User: What surface does this minibinder cover on its target, an EthD domain-containing protein from Alphaproteobacteria?

The target sequence is: MIKLIYALRRRNDFSLQAFHERWLVHGRLVTEVAAAIRASDYFQSHTIDAPVNVQLAAMRGITAPPFDGVAEIWWTSLDELMIGAASREGQAAYARLLEDERQFIDLANSSIFLTEEHTIFGNRGRR

The starting binder is: DEERREVAAYFDRMGRQIRRHFLRQLRERKRRGDPEGVRQVRRQYRRLMQQFRRARRRALAEFD

Backbone model:
């Protein structure tokens, strides 16, 4: 299985709360087009606006600002991702997704990349 | 049919983008005088193209 990580920064006209609410709406679109892109799972992690975040970064000398959230999209394989992306329905789906993302995401300051997950400990089921 | 051709064209465009990226990476490693880096980039490119060709074949086979 492979996982796409999408680390998001909000547009400057959104509060963190407004961004998270808007992102849940976007999540409905992702659900609608999931079959067209052949995605098996989708998750959103919403950054918590907590004072401890400052301490966690400071202890490590981290100066980069935190992202406002992280999306995960899973596929059973890289082949499935590419086949979906190349299909007529998948191309249309990705165009709709990108157009919606432009409405609330600061794309230039966000980051997107594929990963392979390695379990170090814990019991996170695979579907 | 037309949809099959569209899928093939998509893969052909992606393949050209991958090739351009590989050539840029190769030039950067050579500029830095990094022969091990050159070998690593070539190995990565071969693996990526193998995966790409397999996905292309599978995608087109769905029209058969």
């Amino acid at each position: 299985m492979i996982k796409l990580i999408y680390a998001l920064r909000r547009r400057n006209d959104f509060s963190l709360q407004a961004f998270h609410e808007r992102w849940l709406v976007h999540g409905r679109l992702v659900t609608e087009v999931a079959a067209a892109i052949r995605a098996s799972d989708y998750f959103q992690s919403h950054t918590i606006d907590a004072p401890v975040n400052v301490q966690l970064a400071a202890m490590r000398g981290i100066t980069a600002p935190p992202f406002d959230g992280v999306a995960e999209i899973w596929w059973t394989s890289l082949d499935e991702l590419m086949i979906g992306a190349a299909s007529r329905e998948g191309q249309a789906a990705y165009a709709r997704l990108l157009e919606d993302e432009r409405q609330f995401i600061d794309l230039a300051n966000s980051s997107i990349f594929l990963t392979e997950e390695h379990t170090i400990f814990g019991n996170r089921g695979r579907r | 049919d037309e949809e099959r051709r569209e899928v093939a064209a998509y893969f052909d465009r992606m393949g050209r983008q991958i090739r351009r990226h590989f050539l840029r990476q190769l030039r950067e490693r050579k500029r830095r005088g990094d022969p091990e880096g050159v070998r690593q980039v070539r190995r990565q490119y071969r693996r990526l193209m193998q995966q790409f060709r397999r996905a292309r074949r599978r995608a087109l086979a769905e029209f058969d």

Model: It covers a mostly helical patch where nonpolar side chains sit between charged ones. Target M82, I83, A85 and A86 form the middle, with D79, E80 and R38 toward one side and R88, E89 and Q91 toward the other. The binder lays two helices across it. All structures and effects here are computed, not measured, and come from comparing predicted interfaces. Each step is judged against the parent sequence, meaning the best binder up to that point.

User: What does the binder replacement E3D do?

Model: The predicted effect is negative. E3, in the binder's first helix, rests against target R88 and lies near the like-charged target E89. Aspartate keeps the charge but is a carbon shorter, so it may reach R88 less well. The variant has no reliable placement on the target, which leaves its contacts unknown.

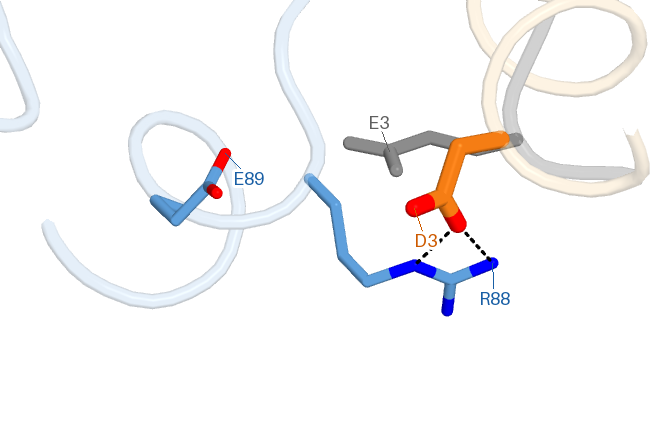
E3D is shown near target R88 and E89, with the old side chain in gray, the new one in orange and target residues in blue. Throughout, dashed lines are the polar contacts of just the one model drawn; some don't hold up in repeat predictions, and the text doesn't count them.

User: What about A55M, in the second helix?

Model: Computed binding goes down. Binder A55 sits against target D79 and M82, and with methionine there the docking becomes uncertain. The likely reason is space, since a long side chain could push apart surfaces that a methyl group allows to meet.

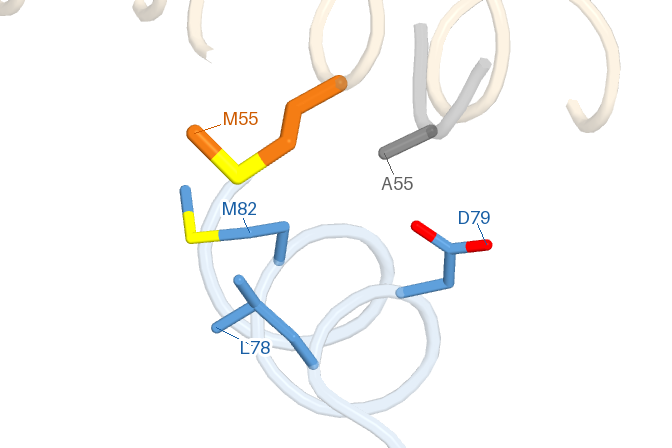
A55M is shown with target L78, D79 and M82.

User: And E3Q?

Model: It is computed to be unfavorable, and no dependable pose emerges. Glutamine has glutamate's length without its charge, which should relieve any repulsion from target E89 but also weaken the attraction to target R88. Together with E3D, this suggests that both reach and charge matter at binder position 3.

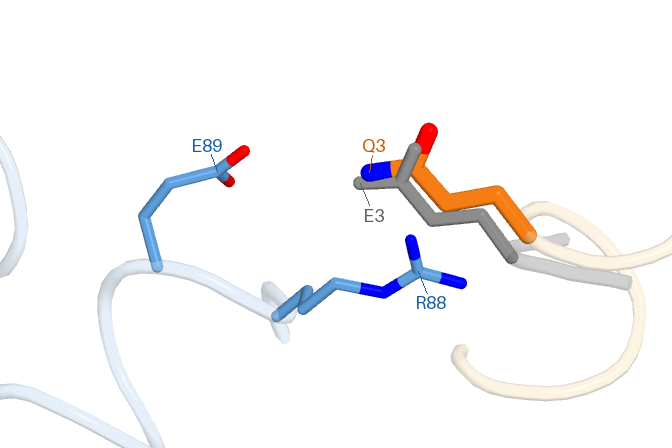
E3Q is shown beside target R88 and E89.

User: How does E3L compare with the parent sequence?

Model: Predicted affinity falls sharply, and the binder's position is again unresolved. Leucine could in principle lie along the stem of target R88 as E3 does, but it offers nothing polar to a charged part of the target. That may be why it fares worse than aspartate or glutamine.

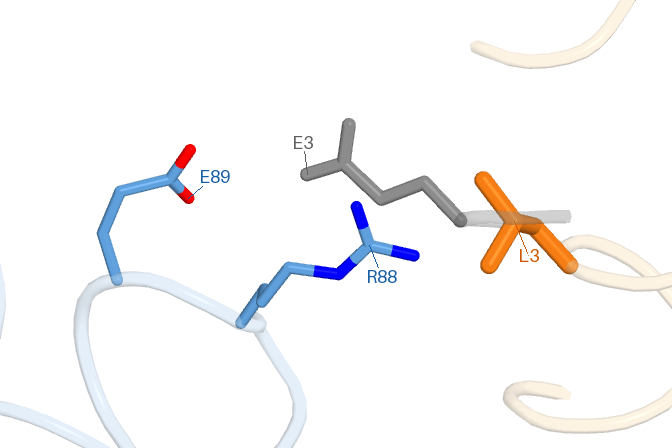
Target R88 and E89 are drawn around E3L.

User: What happens next door, with E2Y?

Model: This replacement is predicted to be severely damaging. Binder E2 only grazes target R88, and the tyrosine variant has no trustworthy pose, so the contacts do not explain such a large effect. One possibility is that negative charge at the start of the helix helps, both by stabilizing the helix and by attracting R88 from a distance.

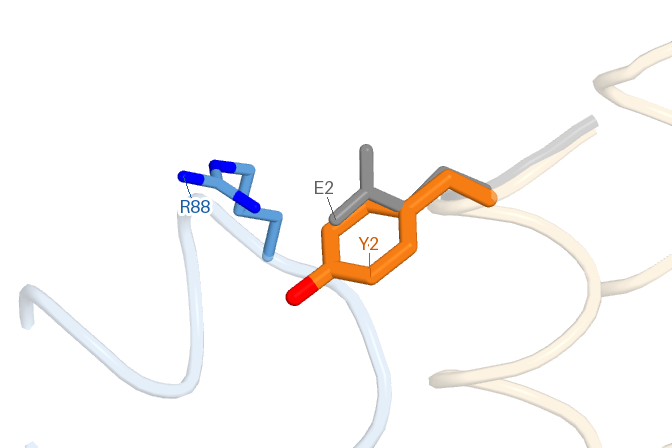
E2Y is shown with target R88.

User: What does R58D do?

Model: The predicted effect is strongly negative. R58, in the binder's second helix, forms salt bridges with target D79 and E80 and lies against target I83. No convincing complex is predicted with aspartate. It would place a negative charge beside those acids and cover less of I83, and either could account for the loss.

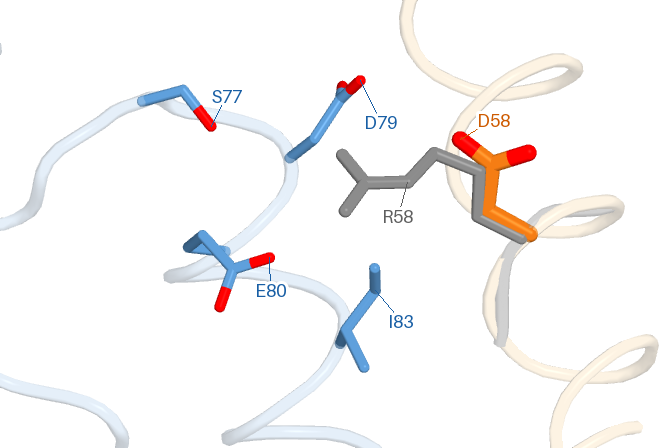
The R58D variant is laid onto the earlier design's pose, with target S77, D79, E80 and I83 drawn.

User: And F52E?

Model: It is predicted to be tolerated, with about the same result as the parent sequence, which is retained. Binder F52 leans on target M82, whereas glutamate hardly reaches it, and binder A55 loses its contact with target D79. Meanwhile, binder M14 comes against M82 and binder R13 makes a hydrogen bond to target Q91. These gains may offset the losses.

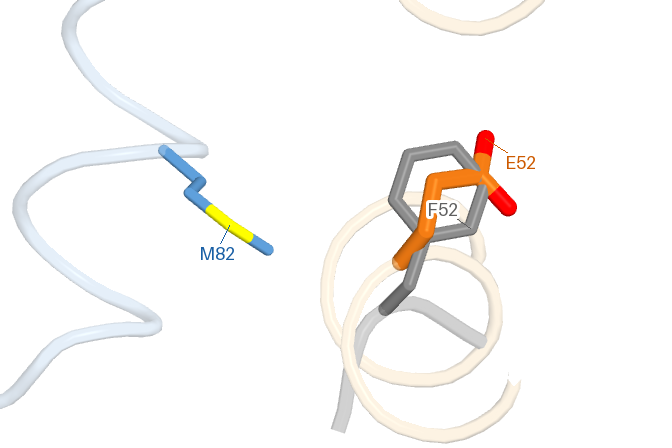
F52E is shown next to target M82.

User: What is the effect of E62A?

Model: Computed binding is essentially unchanged, so the replacement is not kept. Binder E62, near the end of the second helix, has a salt bridge with target R38, and alanine makes no lasting target contact. Binder M14 gains contact with target M82, while binder R58 comes near the like-charged R38. The bridge seems dispensable, as exposed ion pairs often are because water competes for both partners.

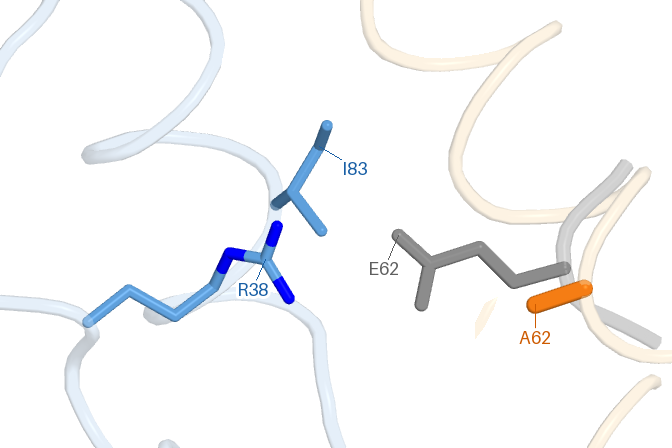
E62A is shown with target R38 and I83.

User: How does L48F fare?

Model: Predicted affinity rises substantially. L48, in the binder's second helix, has no consistent contact with the target, but phenylalanine reaches target L78. The larger ring probably bridges a gap and extends the nonpolar interface, enough to outweigh binder R58 moving near the positive target R38. L48F enters the parent sequence.

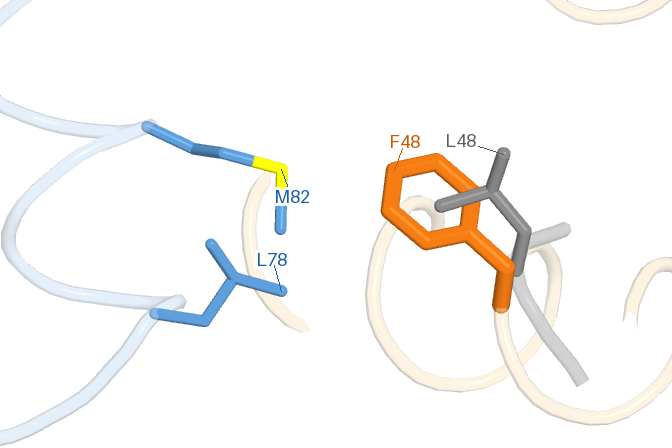
L48F is shown with target L78 and M82.

User: What about E6Q?

Model: This step is computed to be unfavorable. E6, in the binder's first helix, forms a salt bridge with target R88, whereas glutamine holds no stable contact with the target. Since the two side chains are almost the same size, the charge is probably what counts. This ion pair appears to matter more than the one at binder position 62.

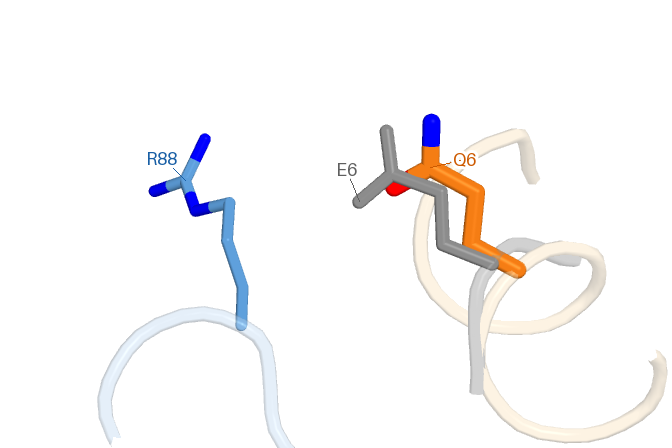
E6Q is shown beside target R88.

User: And A59I?

Model: Computed binding goes down steeply. Binder A59 touches target I83, and the isoleucine variant cannot be placed with confidence. Although it is more hydrophobic, isoleucine may be too bulky for the space, and its branching next to the backbone suits a helix less well than alanine does.

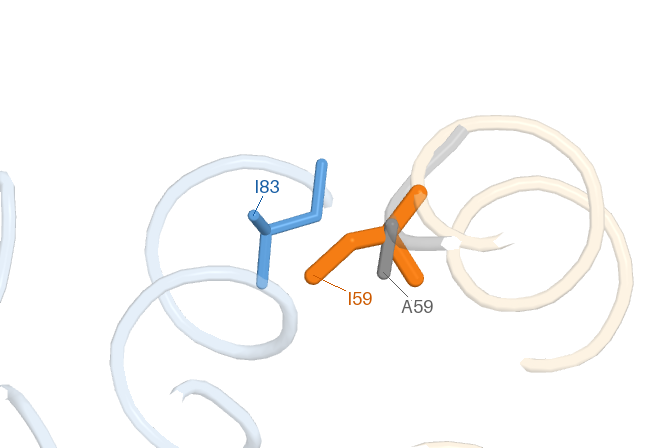
A59I is shown with target I83.

User: What does Q51N do?

Model: Its predicted effect is negative. Q51, in the binder's second helix, brushes target L78, D79 and M82. Asparagine keeps only the faint contacts with D79 and M82. Such a small difference explains little, though the shorter amide may give up some helix stability without gaining any packing.

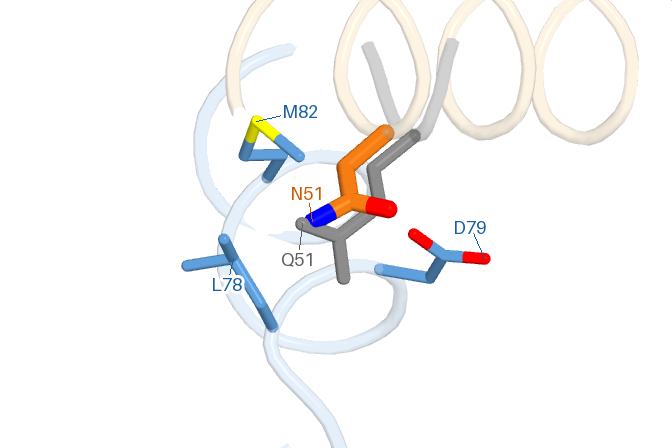
Q51N is shown among target L78, D79 and M82.

User: And Q51S, at the same position?

Model: That replacement is predicted to be advantageous. Serine settles against target L78, which glutamine only skims. Binder M14 also gains contact with target M82, and binder A55 with target I83. A plausible reading is that serine is small enough to let the binder sit closer, while asparagine is not. Q51S joins L48F in the parent sequence.

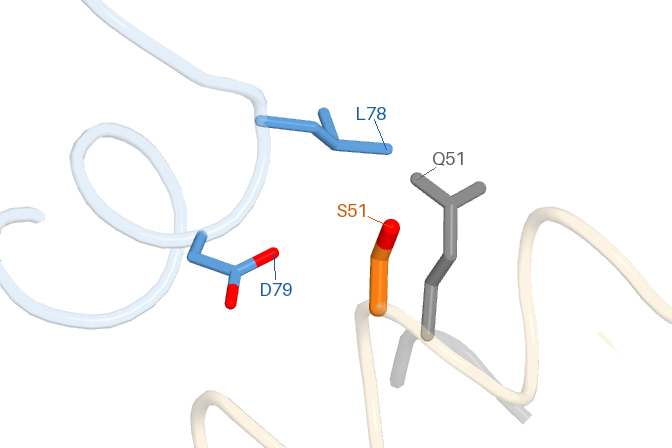
Q51S is shown with target L78 and D79.

User: What happens with R58K?

Model: Predicted affinity falls. Lysine keeps the salt bridge to target D79 and the contact with target I83, and is no longer close to target R38, but it loses the bridge to target E80. The contacts of binder M14 with target M82, binder S51 with target L78 and binder A55 with I83 also disappear. Positive charge alone is apparently not enough, and arginine's broad, flat end may support the close fit better.

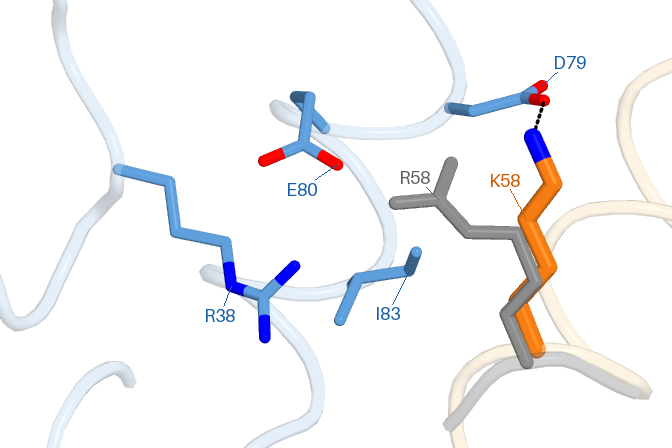
R58K is shown with target R38, D79, E80 and I83.

User: How about A55V?

Model: It is computed to be highly unfavorable. Binder A55 now nestles against target D79, M82 and I83, and valine keeps D79 and I83 but loses M82. Binder F11 and M14 also come away from M82, and binder F48 from target L78. Valine seems to act as a wedge that opens the nonpolar center, which fits the result with methionine here.

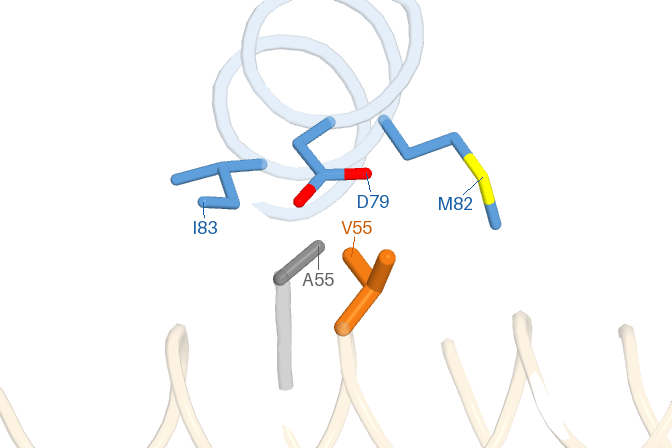
A55V is shown against target D79, M82 and I83.

User: What does F11W do?

Model: The predicted effect is negative and large. F11, in the binder's first helix, lies on target M82 and A86, in the middle of the patch. With tryptophan the binding arrangement is uncertain. Its double ring may not fit a space that phenylalanine already fills.

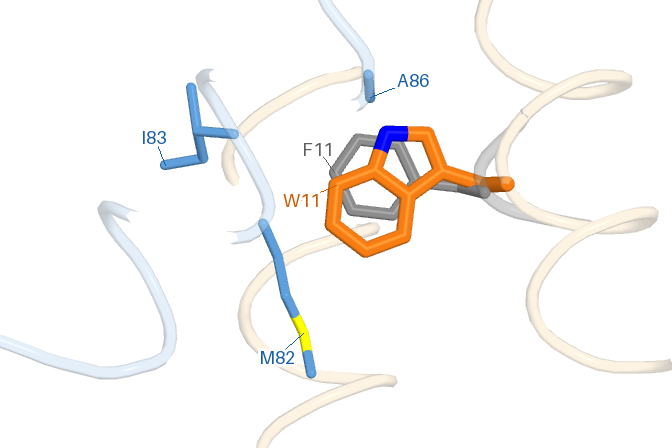
F11W is shown with target M82, I83 and A86.

User: And F52Y?

Model: Computed binding goes up. Tyrosine keeps the ring contact with target M82, and binder S51 now also meets M82, although binder R58 loses its salt bridge to target D79. No hydrogen bond from the new hydroxyl to the target appears, so the gain may come from a subtle shift in packing. Since glutamate is tolerated here in an earlier parent, the site may be exposed enough to accept a polar group. F52Y is carried forward with L48F and Q51S.

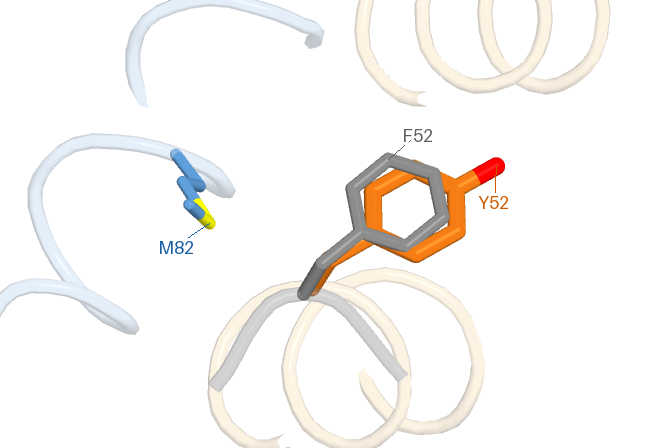
F52Y is shown beside target M82.

User: What is the effect of V7D?

Model: It is predicted to be very damaging. V7, in the binder's first helix, rests on target A86, and the aspartate variant yields no reliable pose. A charged group against a methyl side chain would probably lose its surrounding water with little in return.

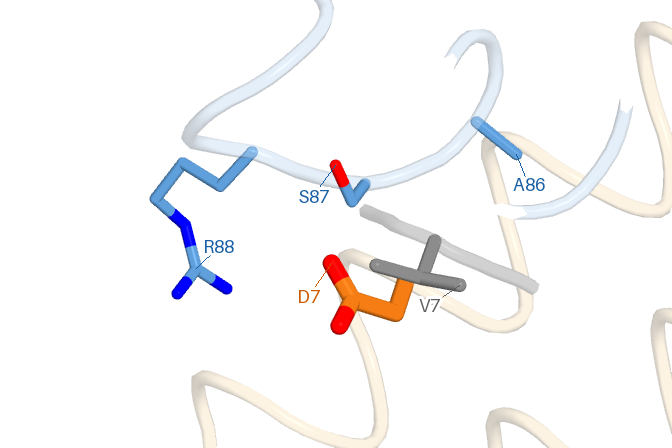
V7D is shown near target A86, S87 and R88.

User: What about R58Y?

Model: The predicted effect is roughly neutral, and the parent sequence keeps arginine. Tyrosine preserves the contact with target I83 while giving up both the salt bridge to target E80 and the unfavorable closeness to target R38. Binder V7 also gains contact with target S87. Positive charge therefore seems optional at binder position 58 in this parent. Considering aspartate and lysine too, a large side chain with a flat group may be what fits best.

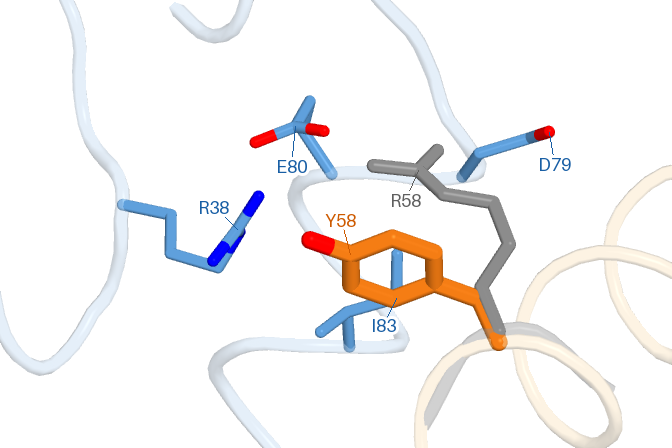
R58Y is shown with target R38, D79, E80 and I83.

User: Which design comes out best overall?

Model: The one carrying L48F+Q51S+F52Y. Its predicted binding is far better than that of the starting design, and its interface is modelled with confidence. In that complex, binder S51 also makes a hydrogen bond to target D79, and binder R47 forms a salt bridge with target E116.

Its sequence is: DEERREVAAYFDRMGRQIRRHFLRQLRERKRRGDPEGVRQVRRQYRRFMQSYRRARRRALAEFD

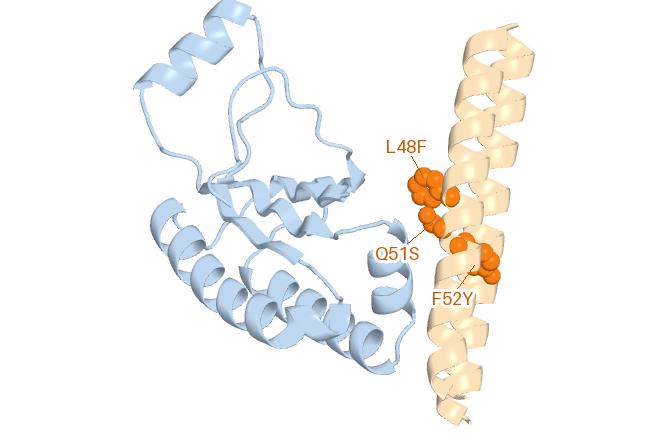
The whole final complex is shown with the target in pale blue, the binder in pale orange and the side chains that differ from the start as orange spheres.

User: So what does this target want from a binder?

Model: The predictions favor close, mostly nonpolar packing over target L78, M82, I83 and A86. On the binder's first helix, that means nonpolar V7 on A86 and phenylalanine at position 11 on M82 and A86. Binder Y10 and M14 add contacts, though neither is varied here. On the second helix, they favor phenylalanine at 48 to reach L78, tyrosine at 52 on M82, and small residues where the surfaces come close: serine at 51 and alanine at 55 and 59.

Around that center, they favor glutamates at binder positions 2, 3 and 6, near target R88, and arginine or tyrosine at 58, over target I83. The salt bridge from binder E62 appears optional. The things to avoid are extra bulk at binder positions 11, 55 and 59, asparagine at 51, aspartate at 7, aspartate or lysine at 58, and shortening E3 or neutralizing any of the glutamates near target R88.